# Editing an antibody Fv against UPF0291 protein lp_2062

The target, UPF0291 protein lp_2062 from Lactiplantibacillus plantarum: MISKELLARINELAHKAKAEGLTELEEAERQELRQKYLKEFRAGFRQQVEMLQVYDKDGKEVTPEKVRQVQRDRGLRDD

The starting Fv: VH: QITLKESGPTLVKPTQTLTLTCTFSGFSFNTLGIVMSWIRQPPGKALEWLALIFSDDLRRNNPSLKSRLTVTKDTSKNQVVLTMTNMDPVDTATYYCARYDFLIMKSYWGQGTLVTVSS VL: DIQMTQSPSSLSTSVGDRVTITCRASQGVDSILAWYQQKPGKAPKLLIYEAASLNSGVASRFSGSGSGTDFTFTISSLQPEDVATYFCQQLLTSLWTFGQGTKLEIK

Predicted starting complex, target first:
Amino acid sequence: MISKELLARINELAHKAKAEGLTELEEAERQELRQKYLKEFRAGFRQQVEMLQVYDKDGKEVTPEKVRQVQRDRGLRDD
Amino acid sequence: QITLKESGPTLVKPTQTLTLTCTFSGFSFNTLGIVMSWIRQPPGKALEWLALIFSDDLRRNNPSLKSRLTVTKDTSKNQVVLTMTNMDPVDTATYYCARYDFLIMKSYWGQGTLVTVSS
Amino acid sequence: DIQMTQSPSSLSTSVGDRVTITCRASQGVDSILAWYQQKPGKAPKLLIYEAASLNSGVASRFSGSGSGTDFTFTISSLQPEDVATYFCQQLLTSLWTFGQGTKLEIK
């Protein structure tokens, strides 16, 4: 889950960029915050059992059986 | 200039497997901040997200389609591939490839390809 | 997942009029929201990203505002070429969801 504080700062810098422009330090901060957003976005996938699917390098699904069973129990898969 | 082009069959019979290829250019799919995605739109209906893949093979599928979806990539050919099993007439839609860039917060879309599922 | 609800579902108005379309999220999506224009037979075209930022090459009559759950898309003076369907999209979470669309026509 993405923190409210992180999202609030992203919004503040986007608003300031539109209104006034950003300093080099503020631009660097905006880029770091977007990288943190990306990291949290990716981590959220791993925490949401409903959507997790794991694949090997050949594209074959190798999602752990424990996870598949949770998905079946919730009606999200039927194989 | 970033371009995305969907290709594959336009007519598929019920129960068959659909394979669609997105061929892209104008960027490298080896950076942390890019995700490639498939979205579809049945005629006259809302867009529905299908699947996404990152350059390190992190993948997510829409759980409403259960285990029917597989997304893969071939970086040497600048391609992302969607496979969708057990096609049904309700799967008739325009299928889009899209690129989302987390560092600039923008999306880019291909022109789409209509896939009709019919006997 | 996060449901996106647009209002109105259709709108018919005159050239030169101000158009307002709203999008409400079932959970806060902060500013990670995009607006698209889609003309018949065409792919969605990105107009607004990050709730309020105008995409390159998009006319300045288009704007977006809002944060959290309530978002507004505005066309300040409707032009004939703006006849299209408009969609919002949240991209905060991995299960990307779209508004159902607002069909805009000129009467």
């Amino acid at each position: 889950m993405i923190s409210k504080e992180l999202l609030a700062r992203i919004n503040e810098l986007a608003h300031k960029a539109k209104a006034e422009g950003l300093t080099e330090l503020e631009e660097a901060e905006r880029q770091e915050l977007r990288q943190k957003y990306l990291k949290e976005f990716r981590a959220g996938f791993r925490q949401q059992v409903e959507m997790l699917q794991v694949y090997d390098k050949d594209g074959k699904e190798v999602t752990p059986e424990k996870v598949r069973q949770v998905q079946r129990d919730r009606g999200l898969r039927d194989d | 200039q970033i371009t995305l082009k969907e290709s594959g069959p336009t007519l598929v019979k019920p129960t068959q497997t659909l394979t669609l290829t997105c061929t892209f250019s104008g960027f490298s799919f080896n950076t942390l901040g890019i995700v490639m995605s498939w979205i579809r739109q049945p005629p006259g209906k809302a867009l529905e997200w299908l699947a996404l893949i990152f350059s390190d093979d992190l993948r997510r599928n829409n759980p409403s389609l259960k285990s029917r979806l597989t997304v893969t990539k071939d970086t040497s050919k600048n391609q992302v591939v969607l496979t969708m099993t057990n096609m049904d007439p309700v799967d008739t839609a325009t299928y889009y490839c899209a690129r989302y860039d987390f560092l600039i917060m923008k999306s880019y879309w291909g022109q789409g390809t209509l896939v009709t599922v019919s006997s | 997942d996060i449901q996106m609800t647009q209002s109105p579902s259709s709108l018919s108005t005159s050239v030169g009029d101000r158009v307002t379309i709203t999008c409400r999220a079932s959970q806060g999506v902060d500013s990670i929201l995009a607006w698209y224009q889609q003309k018949p037979g065409k792919a969605p075209k990105l107009l607004i990203y990050e709730a309020a930022s105008l995409n390159s090459g998009v006319a300045s009559r288009f704007s977006g505002s809002g944060s959290g759950t309530d978002f507004t898309f505005t066309i300040s003076s409707l032009q004939p070429e703006d006849v299209a369907t408009y969609f919002c999209q949240q991209l905060l979470t991995s299960l990307w969801t779209f508004g159902q669309g607002t069909k805009l026509e000129i009467k």

The site is largely helical. It mixes nonpolar and aromatic residues, including L7, I10, Y37, L38, F41 and F45, with basic ones such as K18, R34 and R42, and it extends into loops.

Binder residues carry the prefix VH or VL, and residues without one belong to the target. Numbering is sequential along each chain. Every structure and binding effect described here comes from computation, with no experiment behind it.

## VL D30W and VL S94L

If VL D30W and VL S94L were adopted, would they be worth keeping? No, predicted binding declines relative to the start, which serves as the initial running best.

Small polar side chains in CDR-L1 and CDR-L3 become larger and more hydrophobic. Neither design has a reliable pose on the target, so contacts cannot explain the decline.

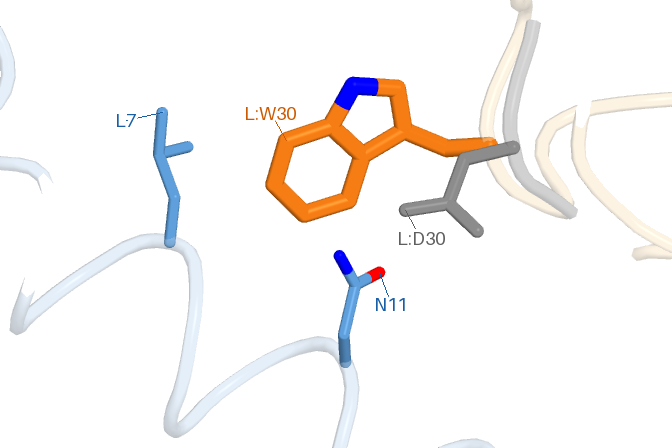
VL D30W with target L7 and N11, the old binder overlaid on the new pose, showing the old side chain in gray, the new in orange and target residues in blue. Throughout, dashed lines are the polar contacts of just the one model drawn; a bond that most other predictions lack is treated as absent in the text.

## VH L58Q

Would the VH L58Q candidate bind better or worse than the running best? Probably worse, according to the prediction.

Glutamine puts a polar amide in place of a branched hydrocarbon in CDR-H2. That might cost some nonpolar packing, but both poses are too uncertain to tell.

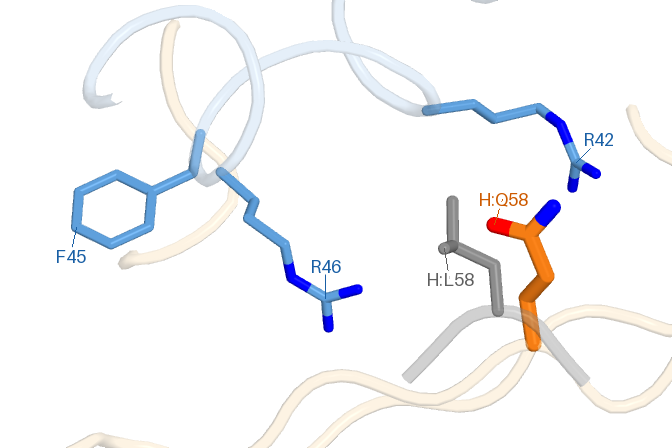
VH L58Q with target R42, F45 and R46.

## VH F54W and VH R60Y

What do VH F54W and VH R60Y mean for binding? Computed binding is essentially unaltered.

In CDR-H2, one aromatic side chain grows and a positive charge gives way to a phenol ring. The Fv still has no dependable placement, and neither edit is kept.

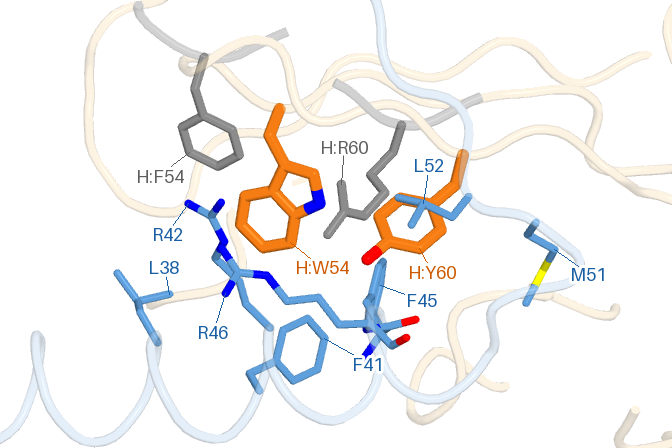
VH F54W and VH R60Y with target L38, F41, R42, F45, R46, M51 and L52.

## VH M105W and VL L95I

Would VH M105W and VL L95I be worth adopting? Probably not, as modelled binding appears to decline.

A flexible methionine in CDR-H3 becomes a bulky tryptophan, while isoleucine moves a branch closer to the CDR-L3 backbone. Without a trustworthy pose, the cause stays open.

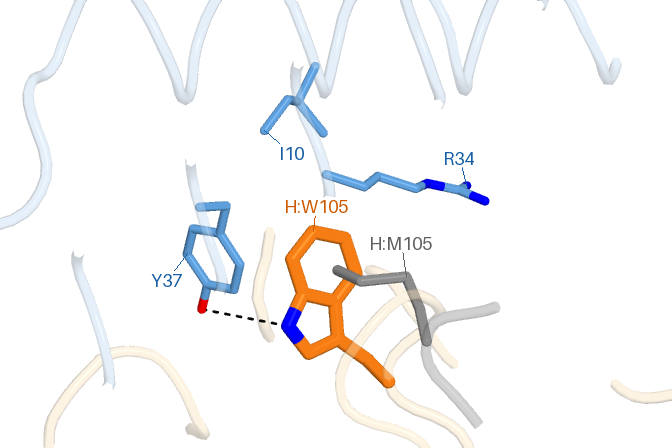
VH M105W with target I10, R34 and Y37.

## VH L58W and VH F102T

Would a candidate with VH L58W and VH F102T bind better or worse than the running best? The prediction leans toward worse.

CDR-H2 gains a large aromatic group, and CDR-H3 trades one for a small polar side chain. There are no reliable contacts to separate the two effects.

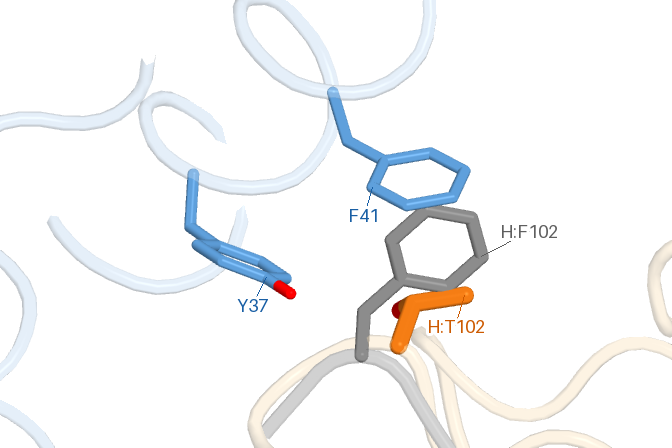
VH F102T with target Y37 and F41, the old binder overlaid on the new pose.

## VH I104Y

What is the consequence of VH I104Y? Predicted binding is probably reduced.

Tyrosine is longer than isoleucine and adds a hydroxyl to CDR-H3. The loop may accommodate the ring poorly, though the unsettled pose leaves this a guess.

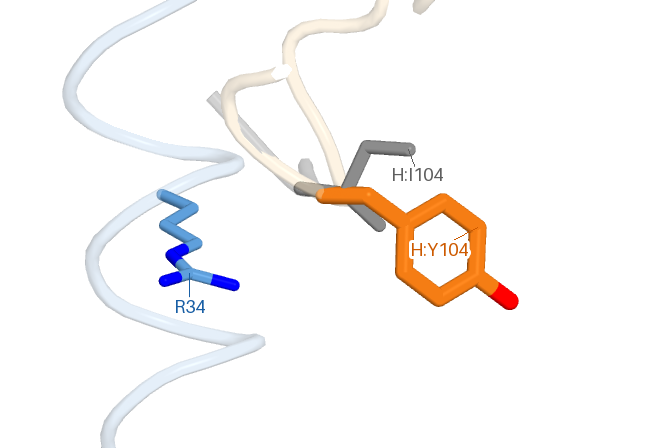
VH I104Y with target R34.

## VH R60W and VL E50Q

If VH R60W and VL E50Q were adopted, would they earn their place? Probably not, since computed binding seems to fall.

The pair removes a positive charge from CDR-H2 and a negative one from CDR-L2. No lost interaction can be identified from these uncertain poses, and the start remains the running best.

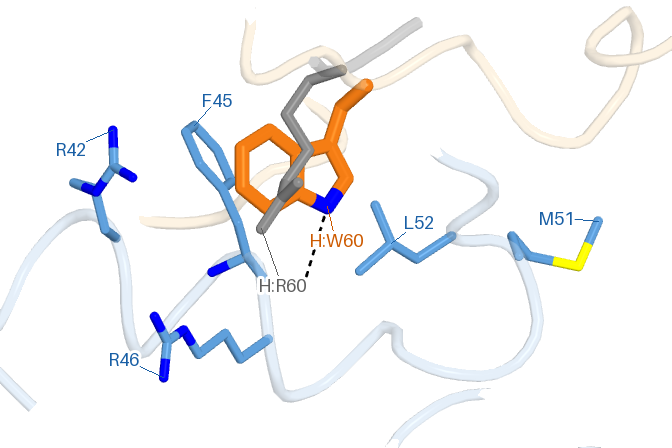
VH R60W with target R42, F45, R46, M51 and L52.

## VL D30W

Would VL D30W alone bind better or worse than the running best? Better, by prediction, and it becomes the running best.

The Fv now takes a well-defined pose, with the CDR-L1 tryptophan lying against K4, L7, A8 and N11. A broad indole plausibly covers this partly nonpolar helix face better than a short, charged aspartate can. The first candidate differs only by also carrying VL S94L, which marks that leucine as unfavorable in this background.

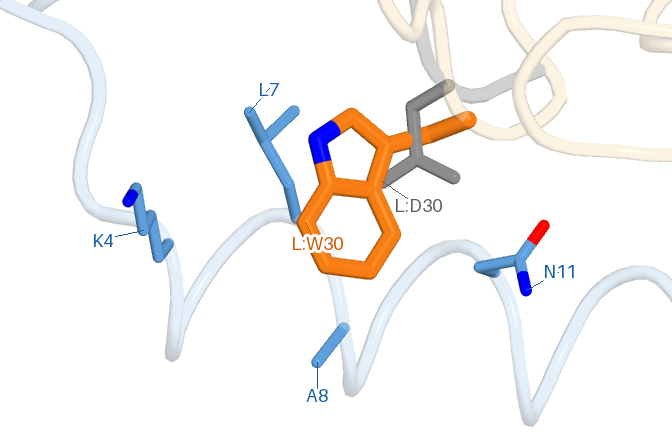
VL D30W with target K4, L7, A8 and N11.

## VH R59K and VL S94L

How does binding respond to VH R59K with VL S94L? It is predicted to be greatly reduced.

In the running best, VH R59 in CDR-H2 rests against Y55, and VL S94 touches F45. After the edits, the Fv can no longer be placed reliably. This fits the earlier trouble with VL S94L, although the lysine may share the blame.

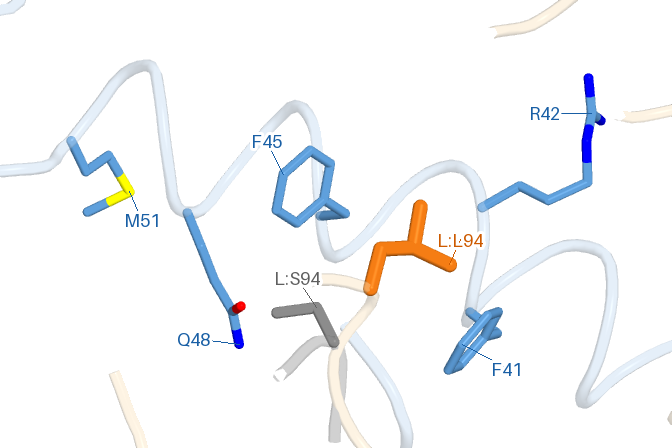
VL S94L with target F41, R42, F45, Q48 and M51.

## VH R59K and VL W30Y

Would VH R59K and VL W30Y be worth keeping? No, modelled binding declines.

Tyrosine reaches K4 and L7 but gives up A8 and N11. Lysine preserves the charge yet loses Y55, perhaps because it lacks arginine's flat guanidinium group.

The pose also shifts. VH L52 moves from F45 to F41, VH W49 leaves M51, and VH R60 trades its hydrogen bond to the F45 backbone for bonds to Q47 and the R42 backbone. Even two conservative edits can rearrange an interface.

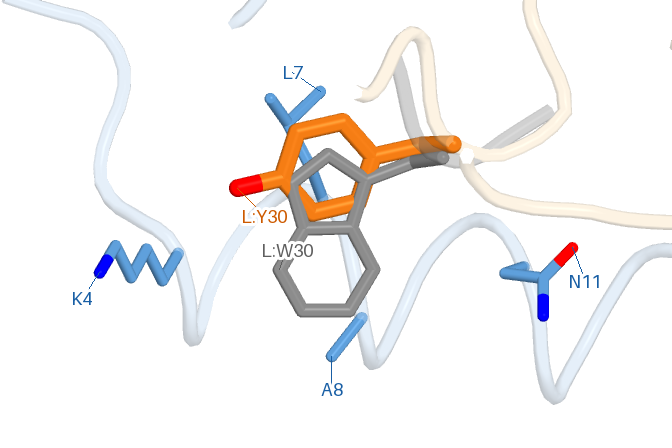
VL W30Y with target K4, L7, A8 and N11.

## VL I32M, VL A52V and VL S94L

Would a candidate with VL I32M, VL A52V and VL S94L bind better or worse than the running best? It is expected to bind better, and all three edits are carried forward.

In CDR-L1, methionine keeps the contact with Y37 and adds I10. In CDR-L2, alanine touches only K18, whereas valine meets A14, H15 and K18 and hydrogen-bonds to K18 through its backbone. VL L94 extends beyond F45 to G44, Q48 and M51. Elsewhere, the VL G66 backbone gains a hydrogen bond to H15, VL W30 leaves N11, and VL S31 exchanges its hydrogen bond to N11 for packing.

This design is the first candidate plus VL I32M and VL A52V, so one or both of those make the difference. They may seat VL in a way that accommodates the leucine, whose own benefit remains unproven.

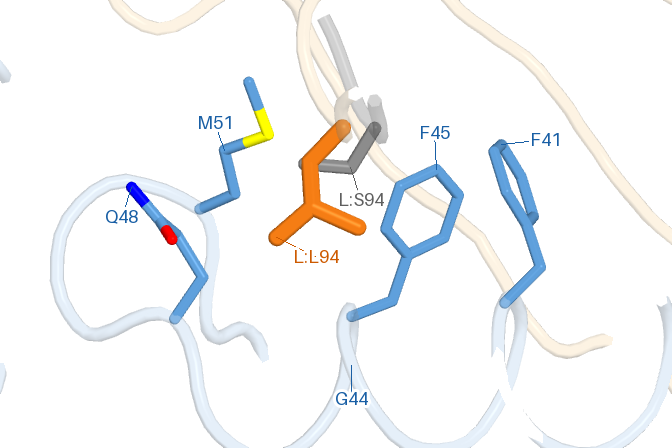
VL S94L with target F41, G44, F45, Q48 and M51.

## VH L58E, VH R59V and VL V52W

What follows from combining VH L58E, VH R59V and VL V52W? Predicted binding stays about the same, and the running best stands.

Glutamate retains leucine's contact with R42 and forms salt bridges to R42 and R46. However, VH R60, while hydrogen-bonding to the R42 backbone, now sits close to both positive charges and leaves M51. VH V59 loses Y55, VH F54 loses L38, and VH N61 loses its hydrogen bond to Q53. VL W52 adds N11 but drops the backbone bond to K18. The gains and losses plausibly cancel.

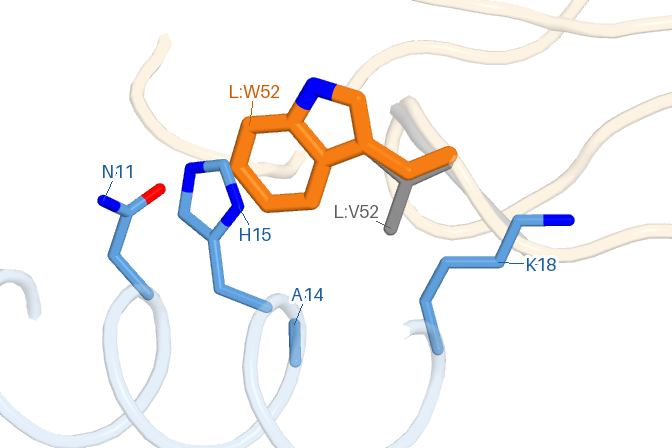
VL V52W with target N11, A14, H15 and K18.

## VH F102Y and VL E50Y

If VH F102Y and VL E50Y were adopted, would they be worth keeping? No, computed binding falls sharply.

In the running best, VH F102 nestles among Y37, L38 and F41, while VL E50 touches A14 and forms a salt bridge with R34. The candidate has no dependable pose. A hydroxyl may be costly to bury in that hydrophobic patch, and tyrosine cannot replace glutamate's charge. Either edit could be responsible.

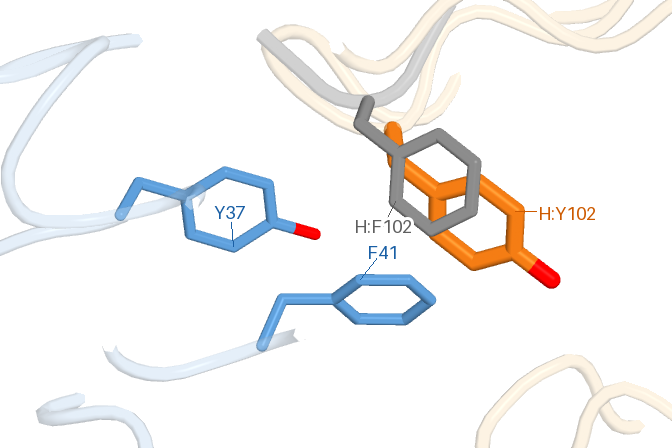
VH F102Y with target Y37 and F41, the old binder overlaid on the new pose.

## VH I104T and VL L95P

Would a candidate with VH I104T and VL L95P bind better or worse than the running best? Far better, the prediction says, and both edits are kept.

VH residue 104 only grazes R34, whether isoleucine or threonine. VL L95 has no consistent target contact, but proline there meets M51. VH F54 gains F45, VH R60 gains L52 and VH L103 gains packing against R34, while VL L94 leaves G44.

Proline restricts the backbone and may hold CDR-L3 in a useful shape. Still, the direct contacts change little for so large an effect, and neither edit is tested alone.

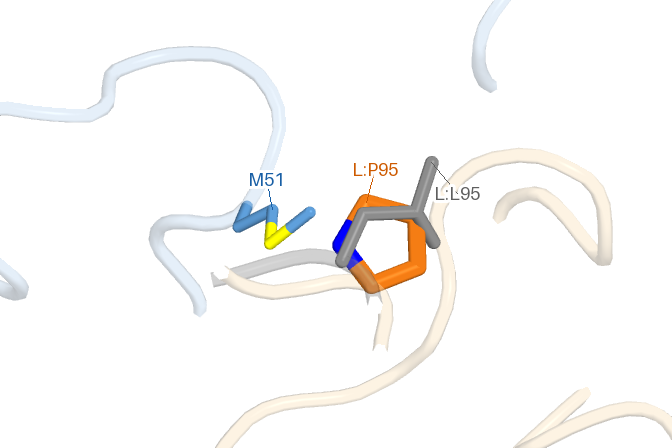
VL L95P with target M51.

## The resulting design

The best design overall carries VH I104T together with VL D30W, VL I32M, VL A52V, VL S94L and VL L95P. It is predicted to bind far better than the start, through a confidently modelled interface.

Its sequence: VH: QITLKESGPTLVKPTQTLTLTCTFSGFSFNTLGIVMSWIRQPPGKALEWLALIFSDDLRRNNPSLKSRLTVTKDTSKNQVVLTMTNMDPVDTATYYCARYDFLTMKSYWGQGTLVTVSS VL: DIQMTQSPSSLSTSVGDRVTITCRASQGVWSMLAWYQQKPGKAPKLLIYEAVSLNSGVASRFSGSGSGTDFTFTISSLQPEDVATYFCQQLLTLPWTFGQGTKLEIK

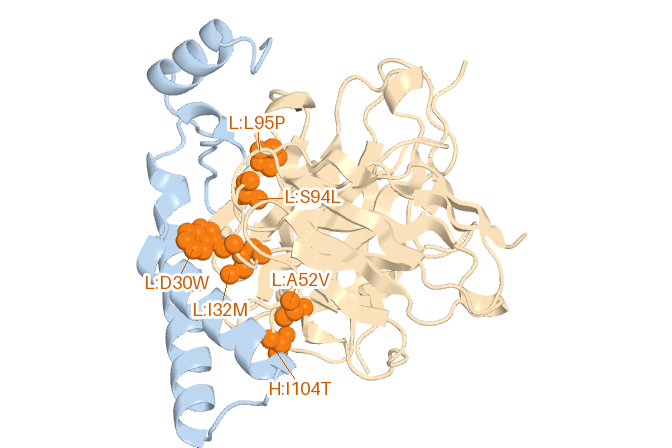
The whole final complex, with the target in pale blue, the binder in pale orange and side chains that differ from the start as orange spheres.

## What this target wants from a binder

The predictions favor aromatic and aliphatic side chains over Y37, L38, F41 and F45, supplied by VH F54, VH F102, VL L94 and VL W96, with VL P95 against M51. Along the stretch from K4 to K18, they favor a broad ring at VL 30 and the nonpolar pairing of VL M32 and VL V52.

Charged and polar contacts border this core. VL E50 pairs with R34, VH D56 with R42 and VH K66 with D78. VH R59 lies against Y55, and VH R60 hydrogen-bonds to the backbone of F45 and M51.

The predictions argue against tyrosines at VH 102 and VL 50 together, against VH R59K in either pairing tried, and more tentatively against VH L58Q and VH I104Y. Extra salt bridges bring no net gain when accompanied by like-charge crowding and lost contacts. Leucine at VL 94 is favored only in the company of VL M32 and VL V52.